# Mutational analysis of a minibinder designed against a tail fiber assembly protein

The target was a tail fiber assembly protein from Escherichia coli.

Target sequence: MNYYKKDNAVWAFEDDQLDLVTDEFVAMTEAEIELHLNPPITPEDRLQMAEDERNMRINSANDFMNARQWPGKAAIGRLKGEELAKYNLWLDYLDILYAVDVSAATDIEWPTPPAVQDR

Starting minibinder sequence: SRRYIYPEVAESRYGLRFEFVAVVGDQPSYLRVDVPRSDLRREEFERIVREARRLLRRLLEREEAQ

This is the structural model for those sequences.
């Protein structure tokens, strides 16, 4: 990947696209490329990343339980025994996820989901 | 046949990212442009799109000649 500046923007060309580069493009230095590819992570970025992580974990838990129809079965009294116990563990896991304080945005301790049987 | 795809535009850590795609047959070619997100005016946006399309048109003509 080859990086050039033009029109107050960074243009990325593949090696086989270098014939498109005109003299209006200015080649970026290694330092400029590194700063462009690795910009400082802002506090706002960290907060968004933490929120996205929590949402992904919540969505995965809900997908897991919904695929097994646990909420519907529980509502009509068809979820019993070991499956009911597992459902309660997954609900506890969700409660912990919703209680995670993402506002610190650093060194968040994510809870581990309940163990999933390999069959 | 040649197809020009309107750019996908999204905010990113690198600013506002444009990704242009041109397709010849079933072979896509990509051009990426990143713009500092604080300063993009309408005229600058339109200039970037026109210039990117111009470059991709040259690429499509090169690929068809092969």
């Amino acid at each position: 990947m080859n990086y050039y500046k033009k029109d107050n923007a960074v243009w990325a060309f593949e090696d086989d696209q270098l014939d498109l580069v005109t003299d209006e493009f200015v080649a970026m230095t290694e330092a400029e490329i590194e700063l462009h590819l690795n910009p400082p992570i802002t506090p706002e970025d960290r907060l968004q990343m933490a929120e996205d992580e929590r949402n992904m974990r919540i969505n995965s838990a809900n997908d897991f339980m919904n695929a097994r129809q646990w909420p519907g079965k529980a509502a009509i009294g068809r979820l019993k025994g070991e499956e009911l116990a597992k459902y309660n563990l997954w609900l506890d896991y969700l409660d912990i996820l919703y209680a995670v304080d993402v506002s610190a945005a650093t060194d968040i301790e994510w809870p581990t989901p309940p163990a999933v049987q390999d069959r | 046949s040649r197809r020009y795809i309107y750019p996908e535009v999204a905010e990113s850590r690198y600013g506002l990212r444009f990704e242009f795609v041109a397709v010849v047959g079933d072979q896509p070619s990509y051009l990426r442009v990143d713009v500092p997100r604080s300063d993009l005016r309408r005229e600058e946006f339109e200039r970037i799109v026109r210039e990117a399309r111009r470059l991709l048109r040259r690429l499509l003509e090169r690929e068809e000649a092969q």

All structures and mutational effects were predicted by computation, and none was measured experimentally.

## 1. V35I

The first candidate, V35I, ranked lower than the starting design, which remained the parent. In binder strand 4, valine and isoleucine alike only grazed target N8 and A9. The extra methyl group brought no new interaction, and the contacts did not explain the decline.

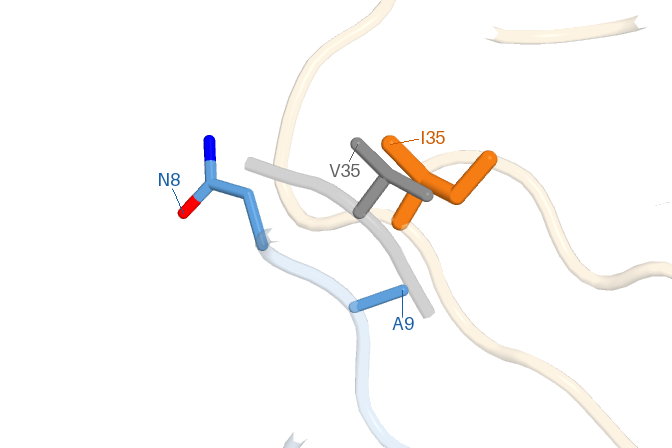
V35I beside target N8 and A9, with the old side chain in gray, the new one in orange and target residues in blue. In every panel, a dashed line is a polar contact in that particular model; the text goes by what most predictions agree on, which may be fewer bonds.

## 2. R32I

R32I ranked higher and became the parent. This strand 4 position kept its backbone hydrogen bond to target A12, while isoleucine added packing against target M1. Nearby, binder S29 gained hydrogen bonds to target D16 and Q17, and binder Y30 a backbone hydrogen bond to target E14. Isoleucine is nonpolar and favors β-strands, so it may have both suited the methionine and steadied the strand pairing.

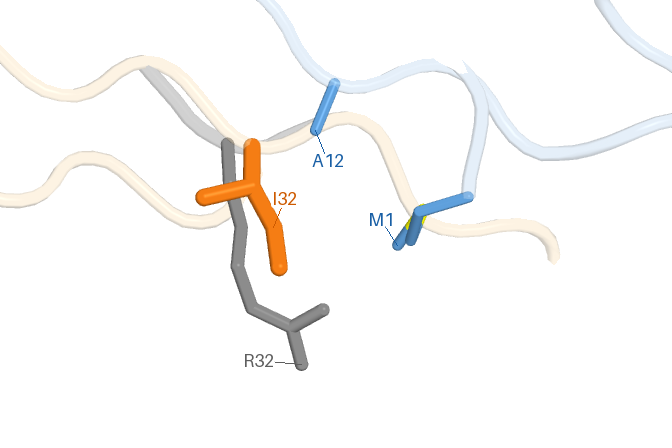
R32I with target M1 and A12.

## 3. V33L

With V33L, the candidate ranked far worse than the parent and was discarded. Valine in strand 4 had rested against target W11, whereas the mutant could not be placed reliably on the target. Leucine is also hydrophobic, but it is longer and branches farther from the backbone, which suggested that shape mattered beside this tryptophan.

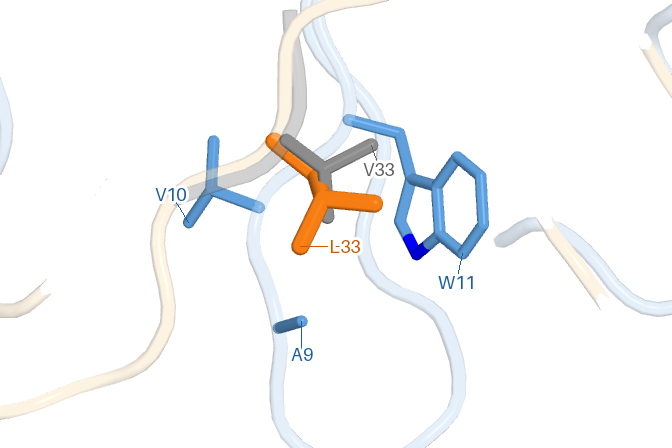
V33L with target A9, V10 and W11.

## 4. G15Y

G15Y gave a better predicted binder and was carried forward with R32I. Glycine in strand 3 had made no lasting contact, while tyrosine packed against target H36, and this pairing of rings plausibly contributed to the gain. Binder R13 exchanged target P39 for D45, and binder Y14 left target H36 and L37 and hydrogen-bonded to D45. Binder D39 also acquired a hydrogen bond to target N8.

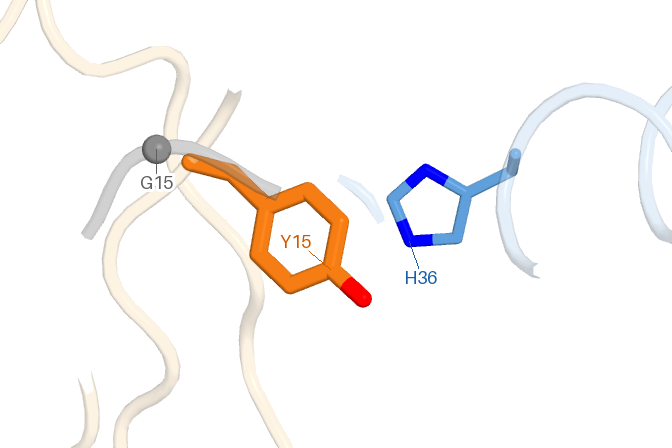
G15Y with target H36.

## 5. D39K

The charge reversal D39K ranked lower and was not kept. Aspartate in this binder loop had hydrogen-bonded to target N8, whereas lysine merely lay against it. Hydrogen bonds from binder S29 to target D16 and Q17, and from binder Y30 to target E14, also disappeared. New packing on target W11 and A12 apparently did not offset these polar losses.

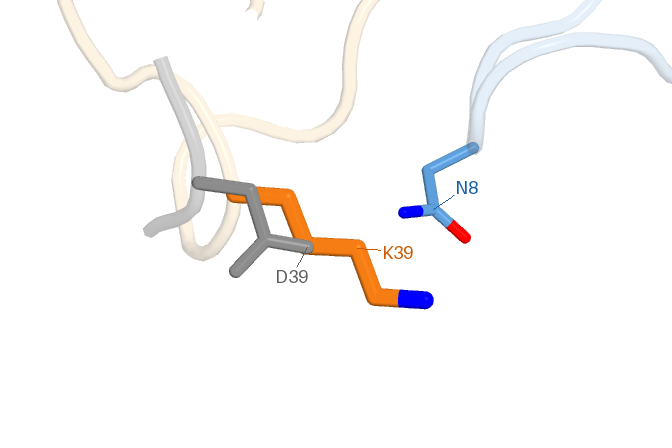
D39K with target N8.

## 6. R13Y, S29L, Y30T and D39Q

Together, R13Y, S29L, Y30T and D39Q ranked far lower, leaving the parent in place. Tyrosine at loop position 13 packed against target M49, replacing a salt bridge to target D45. In strand 4, leucine could not reproduce serine's hydrogen bonds to target D16 and Q17, and threonine kept the backbone bond to Q17 but lost target E14. Glutamine at position 39 only brushed target N8. Polar contacts were lost at every mutated site, so no single mutation could be blamed.

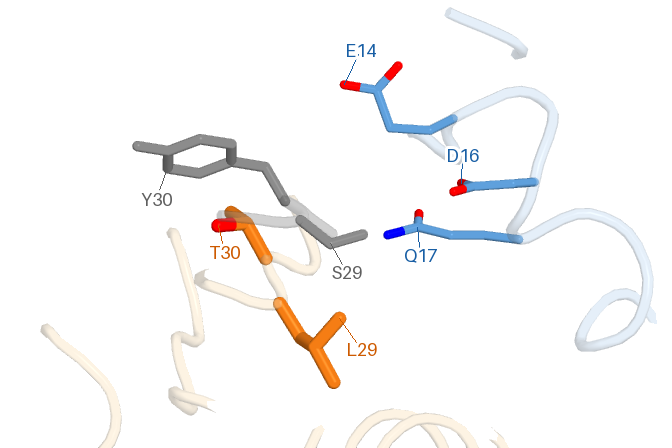
Y30T and S29L with target E14, D16 and Q17.

## 7. R13M, L31H, L56F and R62K

The candidate carrying R13M, L31H, L56F and R62K was a far poorer predicted binder and was dropped. It yielded no dependable complex. In the parent, R13 and R62 had formed salt bridges with target D45 and D19, respectively, L31 had packed against target W11 and F13, and L56 had scarcely reached target Q17. Removing a charge or placing polar histidine against the aromatic patch could each have been costly, but the effects were not separated.

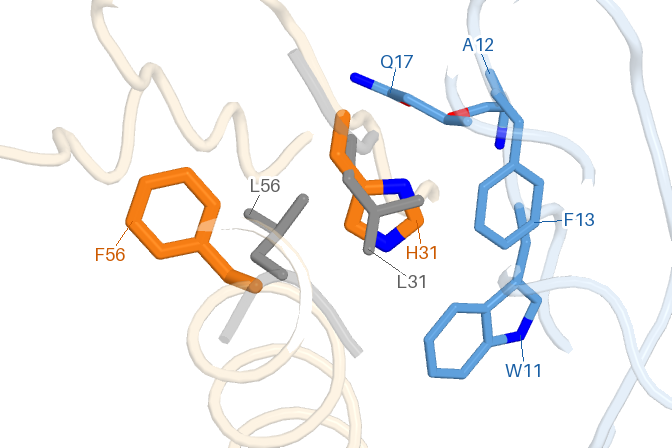
L31H and L56F with target W11, A12, F13 and Q17.

## 8. D39G, R47K, E51N and L56Y

Combining D39G, R47K, E51N and L56Y produced a candidate that ranked worse, and the parent stood. Glycine removed the loop's hydrogen bond to target N8. In the binder helix, K47 preserved the salt bridge to target D7, while Y56 made no stable contact. Asparagine at position 51 relieved the like-charge proximity to target D7 and E24, but gave up a salt bridge to target K6 and most contact with W11. The combined losses may have outweighed that relief.

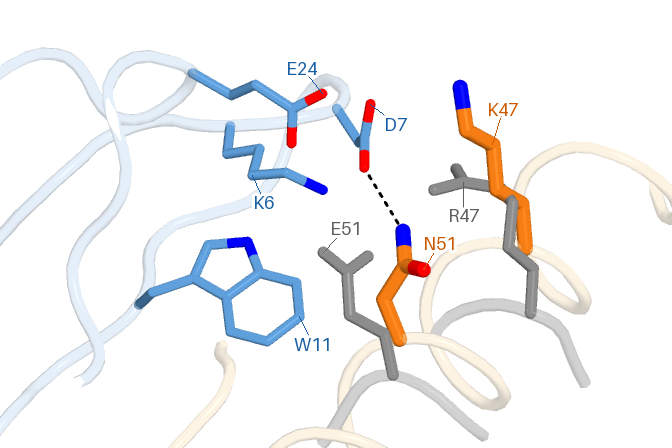
E51N and R47K with target K6, D7, W11 and E24.

## 9. Y30Q, P36L, I48W and L55E

The set Y30Q, P36L, I48W and L55E ranked far below the parent and was rejected. No binding arrangement was predicted with confidence. Previously, binder Y30 had engaged target E14 and Q17, binder P36 had rested on target N8, and binder I48 had grazed target W11. L55, in the binder helix, had packed against target W11, F13 and L20. A carboxylate in this hydrophobic cluster was a plausible cause, although the other mutations could also have contributed.

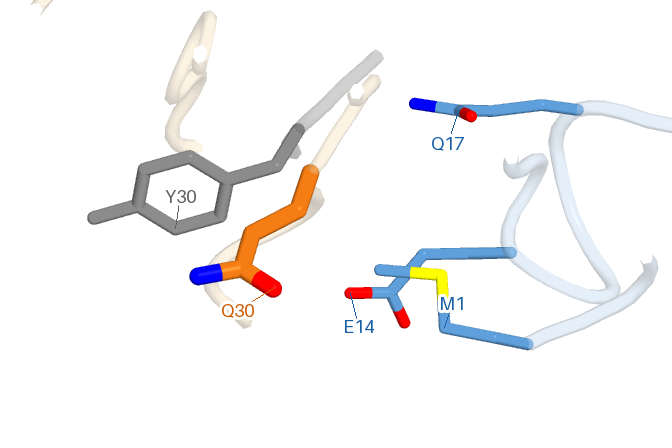
Y30Q with target M1, E14 and Q17.

## 10. L59F

L59F ranked about level with the parent, which was retained. Leucine in the binder helix had packed against target L20, and phenylalanine extended this contact to target D16 and Q17. The site appeared to have room for a ring, but the broader contact brought no clear advantage.

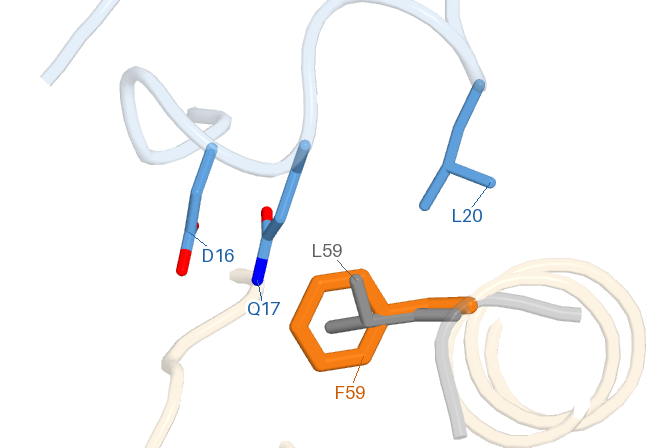
L59F with target D16, Q17 and L20.

## 11. R13H, S29Y, L31T and R58K

R13H, S29Y, L31T and R58K jointly made a much poorer predicted binder, and none was kept. Histidine at position 13 still touched target D45, but without the salt bridge. In strand 4, Y29 lost serine's hydrogen bonds to target D16 and Q17, and the smaller T31 packed against target W11 but no longer F13. Binder position 58 was marginal with either residue, so the decline more likely arose among the other mutations.

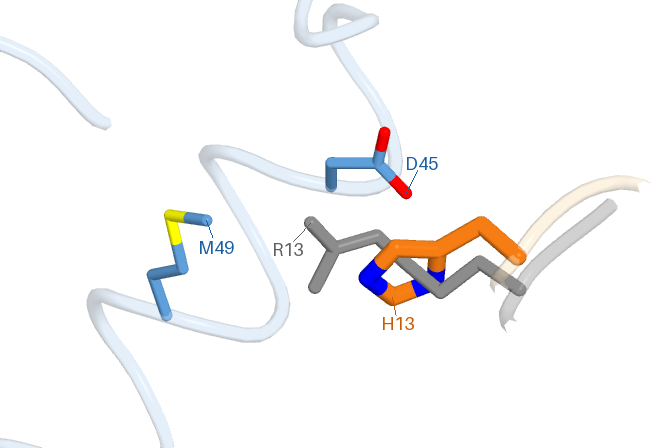
R13H with target D45 and M49.

## 12. Y14R

Y14R left the ranking essentially unchanged and was not adopted. Arginine in this binder loop maintained the packing against target P39, replaced a hydrogen bond to target D45 with a salt bridge, and bonded to the backbone of target P40. The cost of ordering and desolvating a flexible, charged side chain may have cancelled these additions.

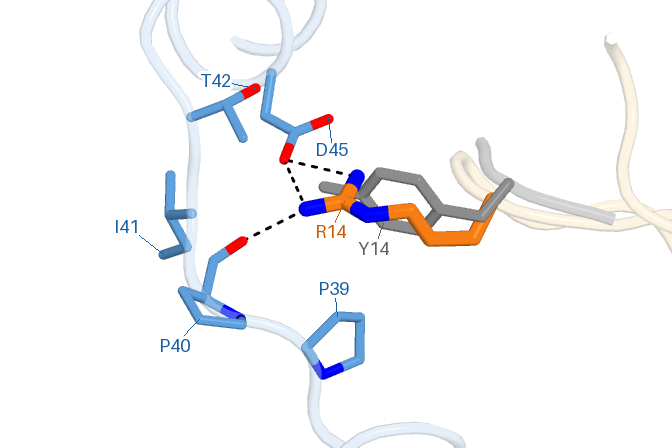
Y14R with target P39, P40, I41, T42 and D45.

## 13. R54A

The R54A candidate ranked about the same as the parent and did not replace it. Neither residue at this helix position contacted the target consistently, which probably explained the tolerance. Packing between binder L59 and target L20 was lost without evident penalty.

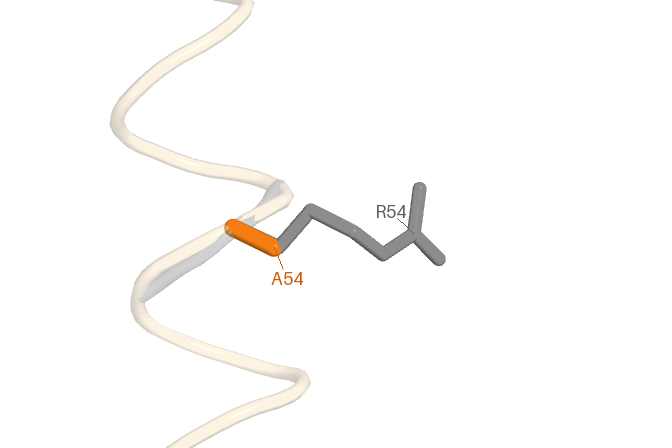
R54A, with no target residue near enough to be drawn.

## 14. A52F

A52F ranked lower and was set aside. Alanine in the binder helix had only skimmed target W11, whereas phenylalanine packed against it. However, binder L31 lost its own contact with that tryptophan, and binder S29 its hydrogen bonds to target D16 and Q17. The bulky ring may have made its contact at the expense of the fit of strand 4.

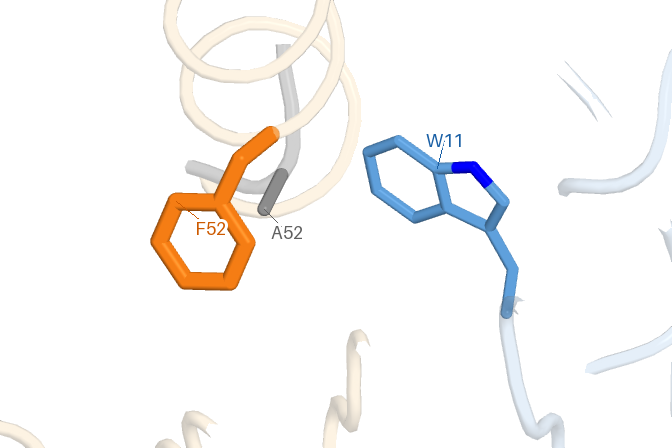
A52F with target W11.

## 15. D34R

D34R was a far poorer predicted binder, so the parent was unchanged. Aspartate in strand 4 had paired with target V10 through the backbone while packing against and hydrogen-bonding to target H36. With arginine, no reliable complex emerged. A long, positive side chain presumably fitted badly where a short, acidic one had met the histidine.

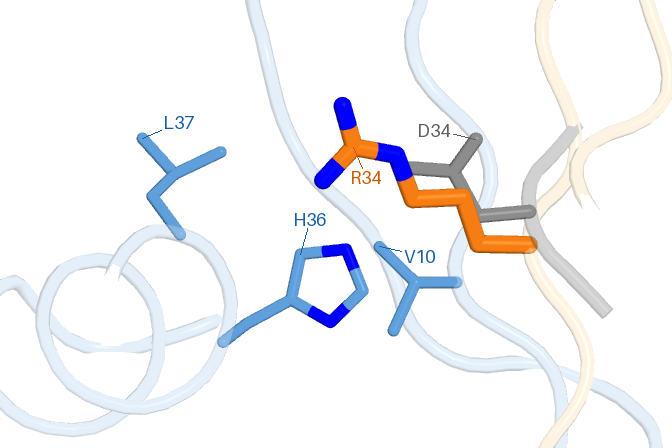
D34R with target V10, H36 and L37.

## 16. P28E, L31T, L55F and R62N

Introduced together, P28E, L31T, L55F and R62N ranked far worse and were discarded. The binder shifted on the target. In strand 4, E28 made no persistent contact, while T31 retained target W11 and F13 and added a hydrogen bond to Q17. In the helix, F55 kept target F13 and L20 but lost W11, and N62 forfeited both the salt bridge to target D19 and the hydrogen bond to the D16 backbone. Poorer anchoring of the helix was one possible explanation.

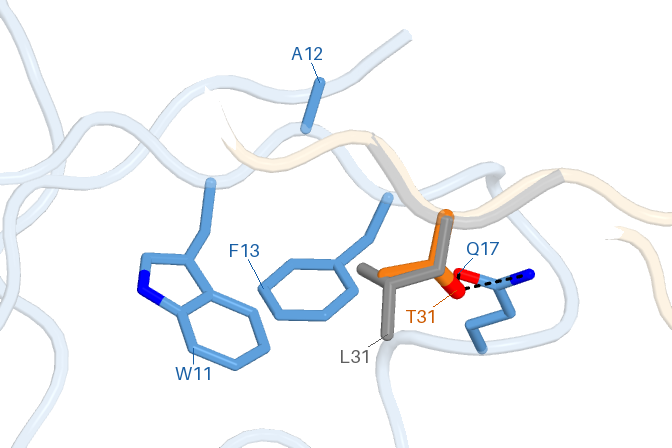
L31T with target W11, A12, F13 and Q17.

## 17. A10P, S29T, I32Y and S38P

The candidate with A10P, S29T, I32Y and S38P ranked much lower and was not carried forward. Binder Y32 preserved the contacts with target M1 and A12, but binder T29, despite its hydroxyl, lost the hydrogen bonds to target D16 and Q17. Contacts of binder Y30 with target E14 also vanished, as did the bond from binder D39 to target N8. Neither proline engaged the target, though either might have strained the binder backbone, in strand 2 or the loop at position 38.

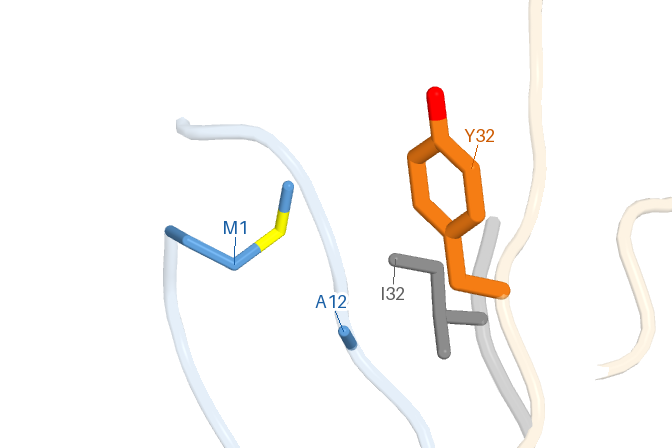
I32Y with target M1 and A12.

## 18. D34N

D34N ranked far lower and was rejected. Asparagine reproduced aspartate's interactions with target V10 and H36, so the local contacts did not account for the result. Farther along strand 4, binder S29 lost its hydrogen bonds to target D16 and Q17, and binder Y30 its bond to target E14. Taken with D34R, this suggested that the negative charge itself mattered at position 34.

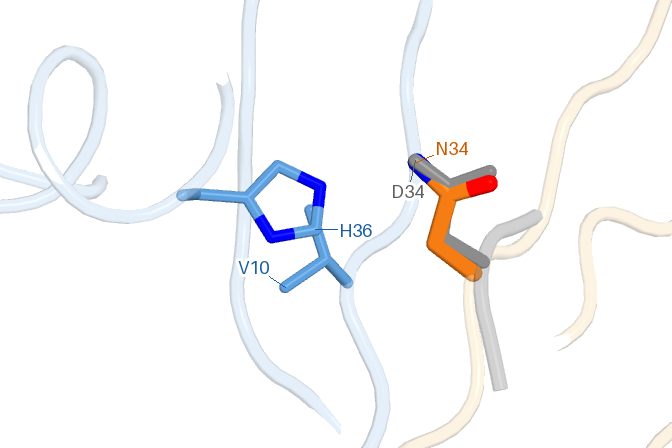
D34N with target V10 and H36.

## 19. R2N, Y6E, E19T and L59F

The combination of R2N, Y6E, E19T and L59F ranked higher and became the parent. Binder F59 again packed against target D16, Q17 and L20, and binder A52 gained packing on target W11. Binder loop positions 2 and 6 and strand 3 position 19 had no stable target contact before or after. Since L59F alone had been neutral, the other mutations presumably contributed, perhaps through the binder's fold or charge, but the contacts did not show how.

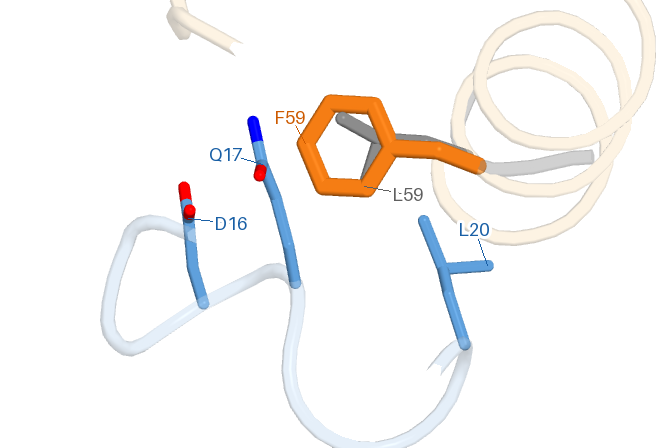
L59F with target D16, Q17 and L20.

## Final design and preferences of the target

Candidate 19 was the best design overall and ranked far higher than the start. It carried R2N, Y6E, G15Y, E19T, R32I and L59F.

Final sequence: SNRYIEPEVAESRYYLRFTFVAVVGDQPSYLIVDVPRSDLRREEFERIVREARRLLRRFLEREEAQ

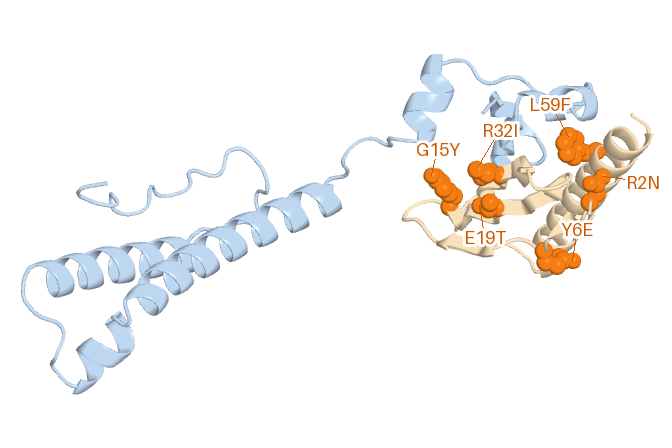
The final complex, with the target in pale blue, the binder in pale orange and side chains that differ from the start as orange spheres.

The predictions favored a binder whose strand 4 paired with the backbone of target V10 and A12. Along this strand, they preferred serine at position 29 for target D16 and Q17, isoleucine at 32 for target M1, compact valine at 33 for target W11, and aspartate at 34 for target H36. Tyrosine at binder position 15 was also favored against that histidine, as was a hydrogen-bonding aspartate at 39 beside target N8.

Nonpolar side chains at binder positions 31, 48, 52, 55 and 59 covered the target patch of W11, F13 and L20, with a small residue preferred at 52. Around this core, binder R13, R47, E51 and R62 formed salt bridges with target D45, D7, K6 and D19, respectively. These charged positions, like 29, 31, 48 and 55, were mutated only in combinations, so their individual importance remained uncertain.

The predictions argued against enlarging binder positions 33, 35 or 52, removing the negative charge at 34 or reversing it at 39, and, more tentatively, placing polar residues at 31 or 55. Extra contacts alone were a poor guide: several candidates that gained packing while losing the hydrogen bonds of binder S29 and Y30 were poorer predicted binders.